A lysine stands near the start of one helix in Armadillo repeat-containing protein 8 from Symbiodiniaceae, with a leucine and a loop tyrosine close by. This surface was the target for a nanobody of 112 residues. Every structure and every change in binding described here came from computation, not experiment.

The target sequence, possibly a single domain, was: MLSLHSENSRVQAFGCALLQSCACNSPEMRIRIGEMGGVEAIVQAMQQDLKAANVQAFGASALQSLAMQNQDNVRRCHKLKVVDLVADAMEAHPYSLKLREFGEMLTNTIEG

The starting nanobody was: EVQLVESGGGLVQAGGSLRLSCVASGIILALSENAWYRQPPGNERDWVATIFRTRTLYADSVKGRFTVSRDNAKNTLYLQMNSLEPEDTATYYCWDDRAGIWGQGTLVTVSS

The two are predicted to dock like this:
């Protein structure tokens, strides 16, 4: 889904929201999505469209749901330098309250 | 199909007030981050205000004069604009992060 539509910000934001919904409800889904490359796919979507505030906000929310109480996904986020990515996203979009909220939460989850 | 339709623009004297509306169809605004942007003649689109859940954020140039709000029962986003100044002249657009779309815009002209 995300990789097939990498230039369409609406599809990328929808894909991130779907992954967030799955991960939020199930620790097992956090594991499965992580093993299937879900963290990497979300990071790729955010990197490809830094100018799309919705992709950044939904991406940060999805990464937070995957990283919550899951150390393997936290390690994946470390490897992909997600804290730096989120900092760049928040600097580019200071007017997004959703991105601010989830970006700060995600940074704390990864570093705390 | 998702649509955002802005209305309420018009000609107003400096110091006056206008209330802009953005009626959404095909999407539930209560679940979204929404924003107002404006595009002054011959210039780029500038951010004006954001609403997410119960929180709001405003550009410095409009703080204390503009209020963003949402009526979830009517699926409508509002921008109350008071103490209007000629530099507020612009086409105003609403935006929804879940759909990743803009409305068609409504022109506000503030005469001195």
């Amino acid at each position: 889904m995300l990789s097939l539509h990498s230039e369409n910000s609406r599809v990328q934001a929808f894909g991130c929201a779907l992954l967030q919904s799955c991960a939020c409800n199930s620790p097992e889904m956090r594991i499965r999505i992580g093993e299937m490359g879900g963290v990497e796919a979300i990071v790729q979507a955010m990197q490809q469209d830094l100018k799309a505030a919705n992709v950044q906000a939904f991406g940060a929310s999805a990464l937070q749901s995957l990283a919550m109480q899951n150390q393997d996904n936290v390690r994946r986020c470390h490897k992909l330098k997600v804290v730096d990515l989120v900092a760049d996203a928040m600097e580019a979009h200071p007017y997004s309250l959703k991105l601010r909220e989830f970006g700060e939460m995600l940074t704390n989850t990864i570093e705390g | 199909e998702v649509q955002l339709v802005e209305s309420g623009g018009g000609l107003v004297q400096a110091g006056g007030s206008l209330r802009l509306s953005c009626v959404a169809s095909g999407i539930i605004l209560a679940l979204s981050e929404n924003a107002w942007y404006r595009q002054p003649p011959g210039n780029e689109r500038d951010w004006v205000a954001t609403i997410f859940r119960t929180r709001t954020l405003y550009a410095d140039s409009v703080k204390g004069r503009f209020t963003v709000s949402r009526d979830n029962a009517k699926n409508t986003l509002y921008l109350q604009m008071n103490s209007l100044e000629p530099e507020d002249t612009a086409t105003y657009y609403c935006w929804d992060d879940r759909a990743g779309i803009w409305g068609q815009g409504t022109l506000v002209t503030v005469s001195s």

Residues were numbered sequentially along each chain, without an antibody numbering scheme. Initially, binder E33 in CDR1 hydrogen-bonded to the target's S96–K98 stretch. Framework W47 and CDR2 covered target Y95 and L97, binder R53 and R55 paired with target E101, and CDR3 reached target N54, F58 and K98. Each mutant was built on, and compared with, the best design so far, called the template. All replacements were in the binder.

The first mutant changed R to D at position 98 in CDR3, where the arginine had rested against target F58. Predicted affinity decreased. The aspartate kept that contact and formed a salt bridge with target K98, but binder W95 lost target N54, and binder D97 lost both N54 and F58. Two adjacent aspartates may have competed for one lysine, displacing the loop.

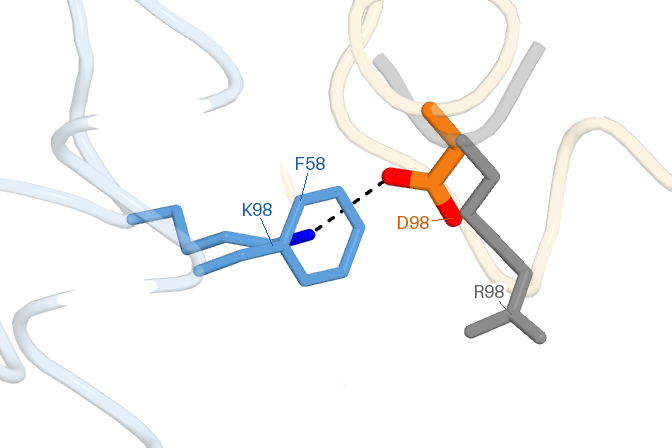
R to D at position 98 beside target F58 and K98, with the old side chain gray, the new one orange and target residues blue. Dashes in these pictures mark polar contacts in a single prediction; the text follows the consensus of the predictions, so the two can differ.

Next came D to Y at position 97. This aspartate had formed a salt bridge with target K98, touched F58 and made a backbone hydrogen bond to N54. Predicted binding was much weaker, and the complex could not be modelled reliably. CDR3 had probably depended on the acid facing the lysine.

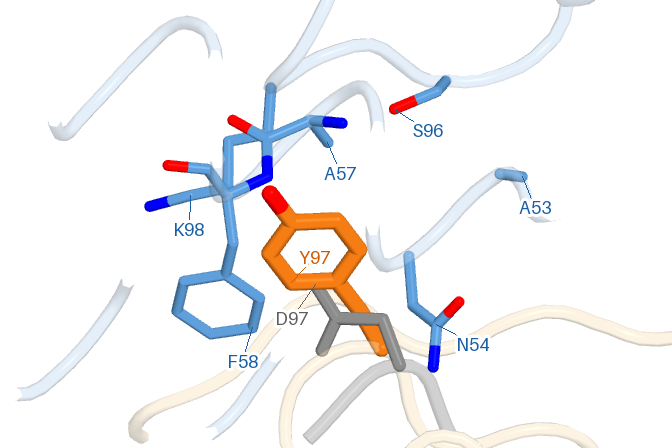
D to Y at position 97, with target N54, F58 and K98.

L to D at position 57 in CDR2 was combined with I to D at position 101 in CDR3. The leucine had lain against target Y95 and L97, while the isoleucine had grazed R10. The mutant was inferior by the score. Binder D57 gained a salt bridge to target R100 but left Y95, and binder D101 made no stable contact. An exposed ion pair may have been poor compensation for hydrophobic contact, although either replacement could have been responsible.

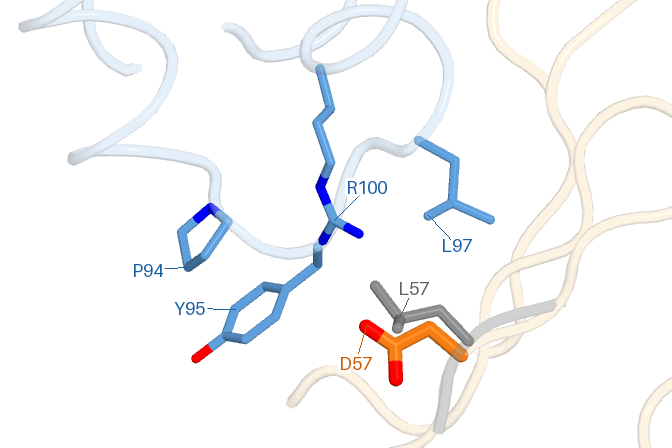
L to D at position 57, with target Y95, L97 and R100.

D to Y at position 97 and R to D at position 98 were then made together, replacing the residues that had shared target F58 and, through the aspartate, held N54 and K98. Predicted affinity increased, and this mutant became the template. Binder D98 took over all three interactions of the old aspartate, while Y97 settled against target A53 and S96. Binder L57 lost target Y95, and binder W95 lost N54. Since each replacement had been unfavorable alone, the benefit apparently lay in keeping a single acid by the lysine while freeing the preceding position for a ring.

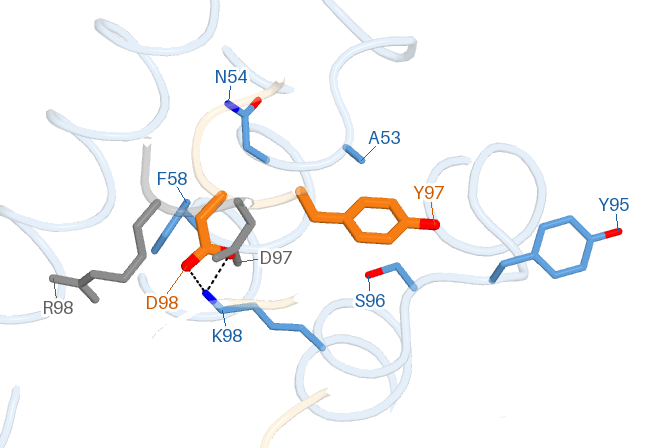
D to Y at position 97 and R to D at position 98, with target A53, N54, F58, S96 and K98.

Another mutant paired L to I at position 57 with Y to W at position 97. The leucine had touched target L97, and the tyrosine A53 and S96. Predicted affinity fell sharply. Both new residues kept those contacts and added target Y95, so the contacts did not explain the loss.

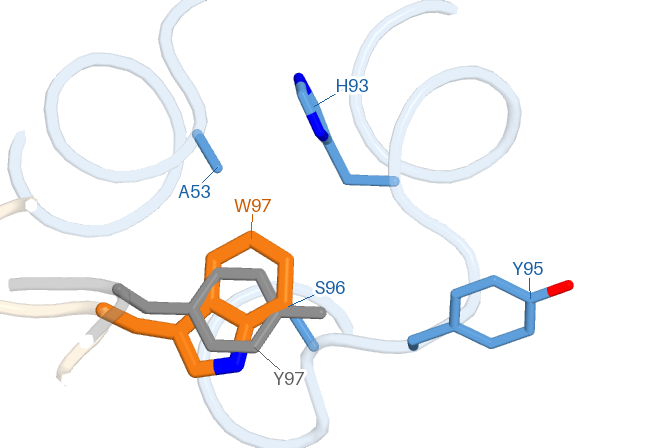
Y to W at position 97, with target A53, Y95 and S96.

D to Y at position 98 replaced the residue engaging target N54, F58 and K98. Predicted binding was weaker. The tyrosine preserved the backbone hydrogen bond and the F58 contact, but the salt bridge disappeared and binder E33 no longer packed against the lysine. The missing charge was the likely cause.

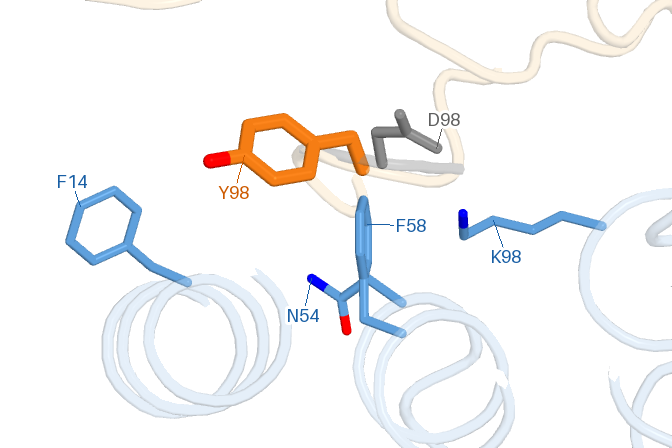
D to Y at position 98, with target N54, F58 and K98.

The same aspartate, with the same three partners, was exchanged in D to L at position 98. This mutant scored as inferior to the template. The leucine retained N54 and nestled among target A13, F14 and F58, and binder F52 gained target F102. Broader hydrophobic contact evidently did not make up for the salt bridge.

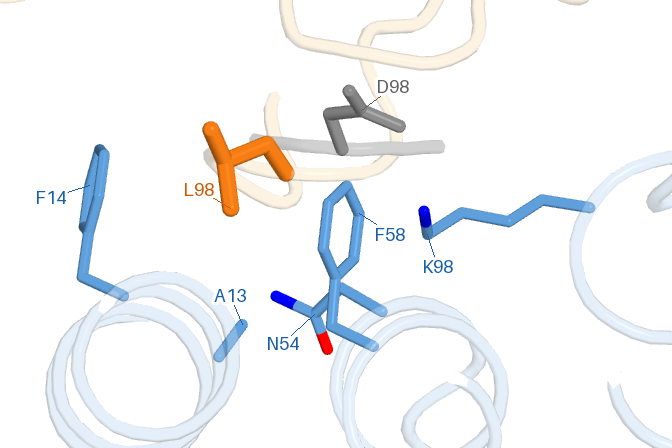
D to L at position 98, with target A13, F14, F58 and K98.

F to L at position 52 in CDR2 accompanied G to R at position 100 in CDR3. The phenylalanine had covered target L97 and K98, whereas the glycine had only brushed R10 and N54. Predicted affinity decreased greatly, and no dependable binding arrangement emerged. Losing the ring, or bringing a long positive side chain near target R10, could each have disrupted the interface.

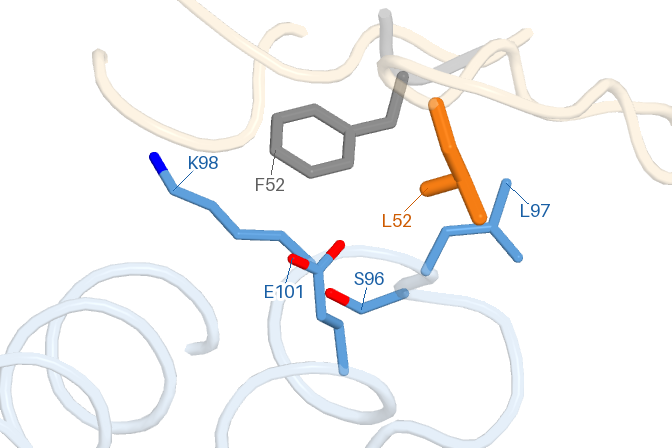
F to L at position 52, laid onto the template's pose, with target L97, K98 and E101.

Y to E at position 97 was tested with A to E at position 99. The tyrosine had contacted target A53 and S96, and the alanine's backbone had hydrogen-bonded to R10. The pair weakened predicted binding. Binder E97 touched A53 and N54 and hydrogen-bonded to S96, while binder E33 lost its own bond to that serine, and E99 only skimmed R10 and N54. Three consecutive acids may have unsettled the loop.

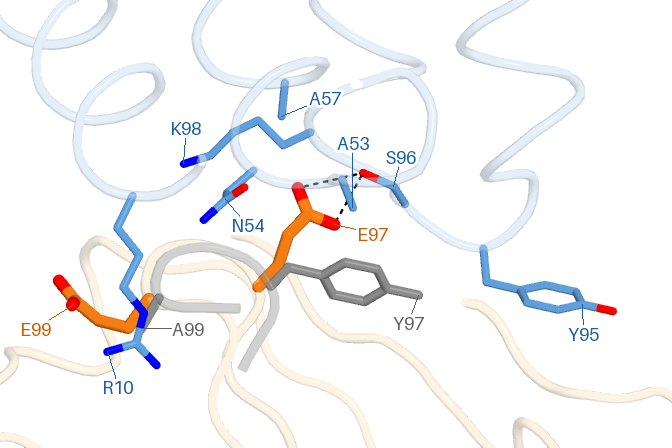
Y to E at position 97 and A to E at position 99, with target R10, A53, N54 and S96.

T to Q at position 50 altered a CDR2 residue that had hydrogen-bonded to the backbone of target Y95 and touched L97. The result was far inferior by the score. Glutamine kept both interactions and added packing on Y95, but binder E33 lost its packing on target K98, and L57 came away from target L97. The longer side chain probably crowded a closely fitted region.

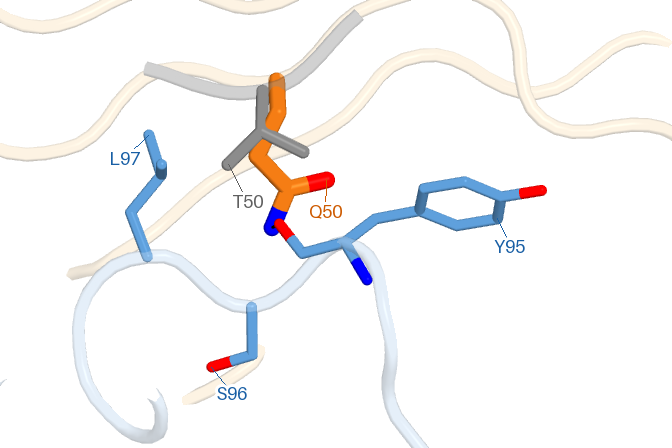
T to Q at position 50, with target Y95, S96 and L97.

With F to W at position 52, the ring lying over target L97 and K98 was exchanged alone. Predicted binding was stronger, and the tryptophan was carried forward. It retained both contacts and extended to target E101 and F102, suggesting that the larger indole covered helix surface beyond the phenylalanine's steady reach.

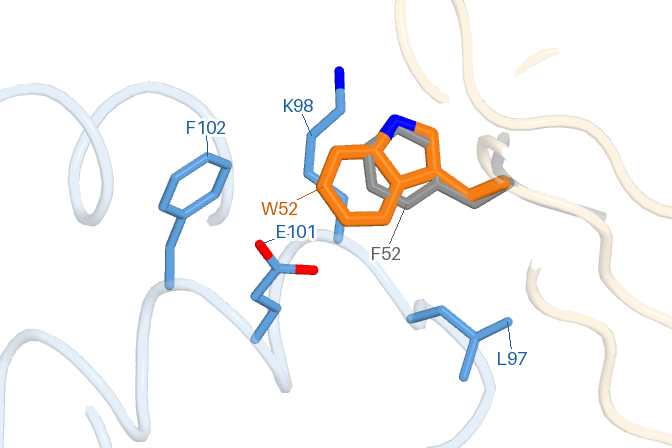
F to W at position 52, with target L97, K98, E101 and F102.

T to S at position 56 in CDR2 was joined with D to N at position 98. The threonine had scarcely met target L97, and the aspartate had engaged N54, F58 and K98. Predicted affinity declined. The serine remained peripheral, while the asparagine kept everything except the salt bridge. Because asparagine resembles aspartate in shape, this again pointed to charge, although the serine's effect was not isolated.

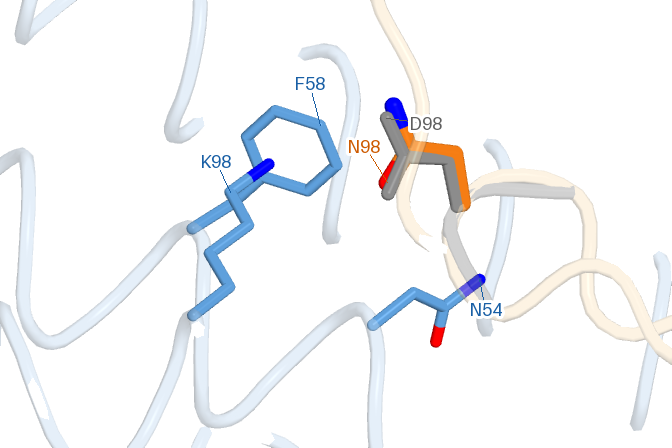
D to N at position 98, with target N54, F58 and K98.

A to N at position 99 and G to A at position 100 followed. The alanine had made a backbone hydrogen bond to target R10, and the glycine had lightly touched R10 and N54. The mutant was superior by the score and became the template. Binder N99 kept the backbone bond, and A100 grazed target S6, S9 and N54. These small differences offered little explanation. Replacing glycine may have stiffened the loop, but neither replacement could be credited separately.

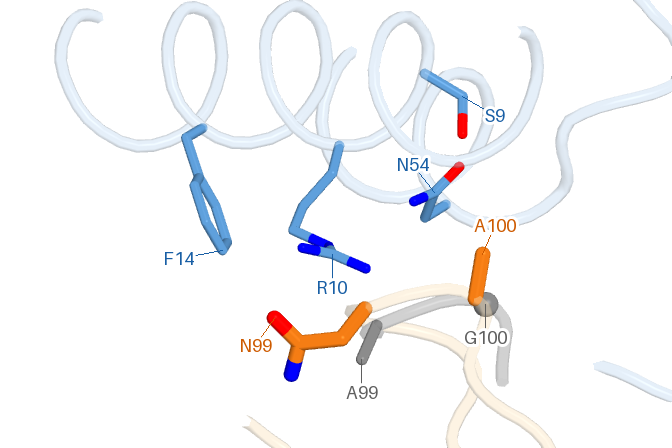
A to N at position 99 and G to A at position 100, with target S9, R10 and N54.

The next mutant carried Y to F at position 97 and A to D at position 100. The tyrosine had rested on target A53 and S96, and the alanine had brushed S6, S9 and N54. Predicted binding was far weaker. The phenylalanine added target N54, A57 and K98 to its contacts, and the aspartate made a backbone hydrogen bond to R10. Nothing in these gains accounted for the outcome, though the missing hydroxyl or the extra charge might have contributed.

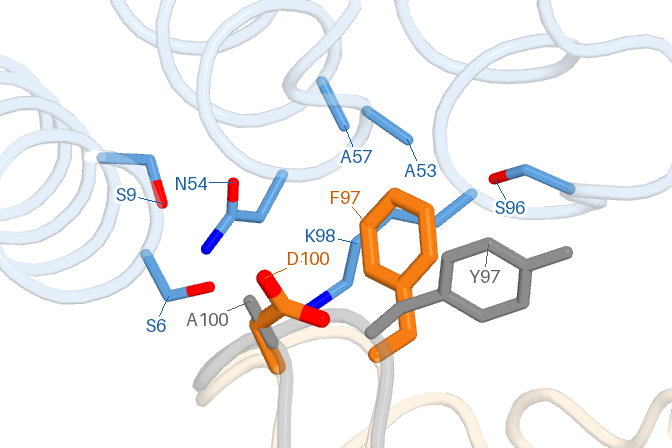
Y to F at position 97 and A to D at position 100, with target A53, N54, A57, S96 and K98.

R to I at position 53 in CDR2 was made alongside Y to P at position 97. The arginine had paired with target E101, and the tyrosine had packed against A53 and S96. There was a large decrease in predicted affinity. The isoleucine found no lasting partner, and the proline hardly reached target A53 and N54. Both losses plausibly mattered, and proline may also have distorted CDR3.

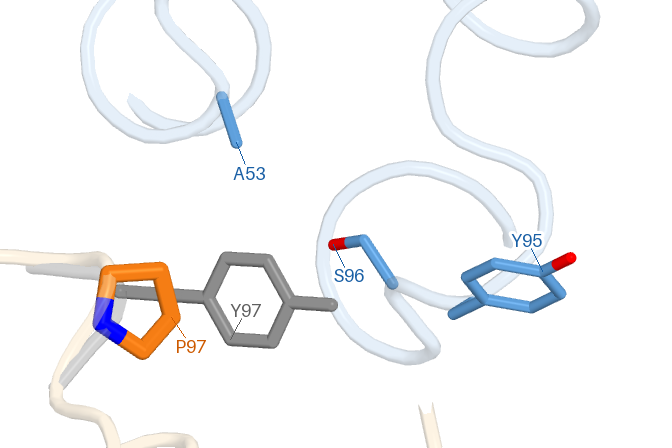
Y to P at position 97, with target A53, Y95 and S96.

Y to F at position 97 was also combined with I to H at position 101. The tyrosine had touched target A53 and S96, and the isoleucine had by then come to lie against R10. This mutant was inferior by the score. The phenylalanine kept both contacts and added target Y95, but the histidine made only glancing contact with R10. Either that looser packing or the absent hydroxyl could have explained the result.

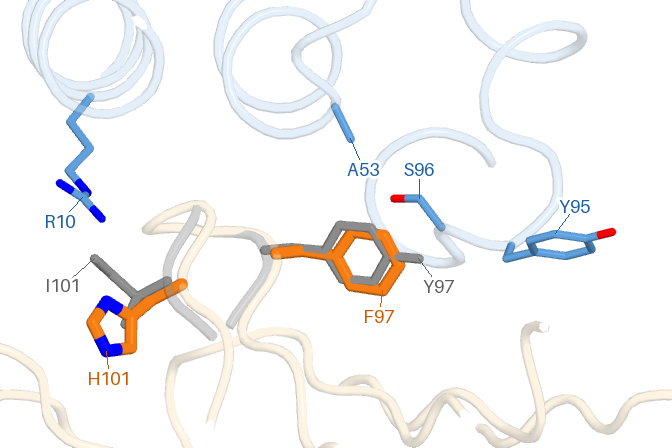
Y to F at position 97 and I to H at position 101, with target R10, A53, Y95 and S96.

D to K at position 98 reversed the charge of the residue contacting target N54, F58 and K98. Predicted affinity dropped steeply. The new lysine retained only F58, and binder E33 lost its packing on target K98. Repulsion between the two lysines probably compounded the loss of the salt bridge and backbone hydrogen bond.

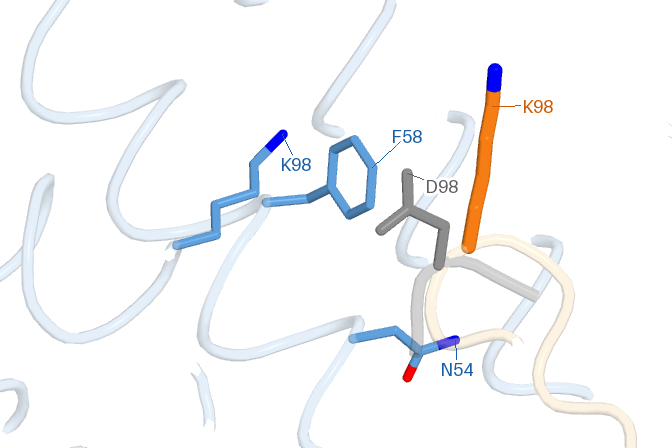
D to K at position 98, with target N54, F58 and K98.

A to M at position 100 lengthened a side chain that had just reached target S6, S9 and N54. Predicted binding was essentially unchanged, and the template was retained. The methionine lay against target A52 and N54, so this edge of the interface seemed to accommodate bulk without rewarding it.

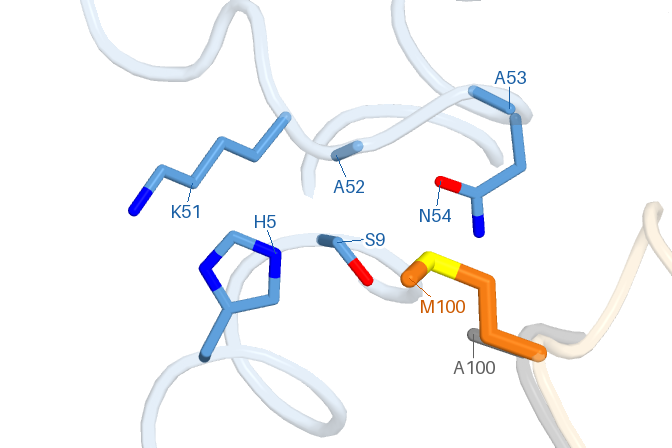
A to M at position 100, with target S9, A52 and N54.

E to L at position 33 was coupled with T to I at position 50. The glutamate had packed against target S96 and K98 and hydrogen-bonded to S96 and the backbone of L97 and K98. The threonine had bonded to the Y95 backbone and touched L97. Predicted binding was much weaker, with no trustworthy model of the complex. Neither hydrophobic side chain could hydrogen-bond, which probably left the target's polar groups without partners.

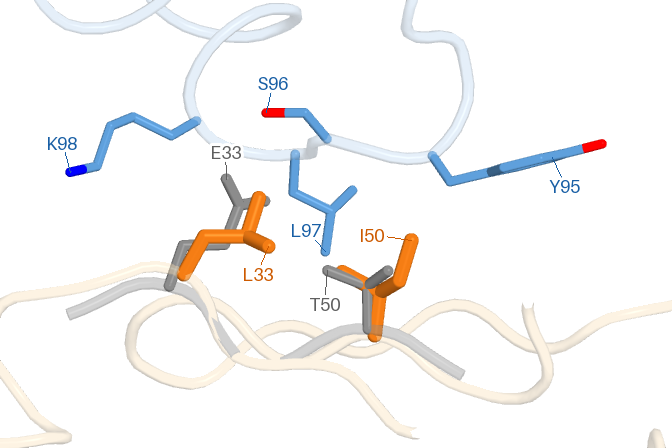
E to L at position 33 and T to I at position 50, laid onto the template's pose, with target Y95, S96, L97 and K98.

The best design overall therefore carried W52, Y97, D98, N99 and A100. It was far superior to the starting nanobody by the score, and its interface was predicted with confidence. In that model, binder W52 packed against target L97 and K98 and hydrogen-bonded to E101.

Its sequence was: EVQLVESGGGLVQAGGSLRLSCVASGIILALSENAWYRQPPGNERDWVATIWRTRTLYADSVKGRFTVSRDNAKNTLYLQMNSLEPEDTATYYCWDYDNAIWGQGTLVTVSS

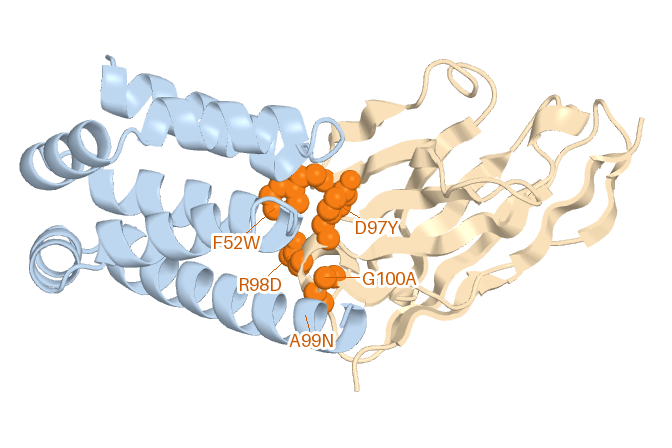
The final complex, with the target pale blue, the binder pale orange and side chains differing from the start as orange spheres.

The predictions favored a binder organized around target Y95 to K98. Binder E33 and a compact, polar T50 supplied hydrogen bonds there, while W47 and L57 provided hydrophobic cover and tryptophan outperformed phenylalanine at position 52. Binder R53 and R55 matched target E101. In CDR3, the preferred arrangement was tyrosine at position 97 followed by aspartate at 98, which reached target N54, F58 and K98 together. Beyond it, the N99 backbone and I101 met target R10, and position 100 accepted alanine or methionine, although several of these preferences rested on paired replacements.

The predictions disfavored leaving target K98 without an acidic CDR3 partner and, more strongly, reversing the charge at binder position 98. They also argued against additional acids in that loop, glutamine at position 50, and making positions 33 and 50 both hydrophobic. Extra contacts alone were a poor guide, since several mutants gained them while their predicted affinity decreased.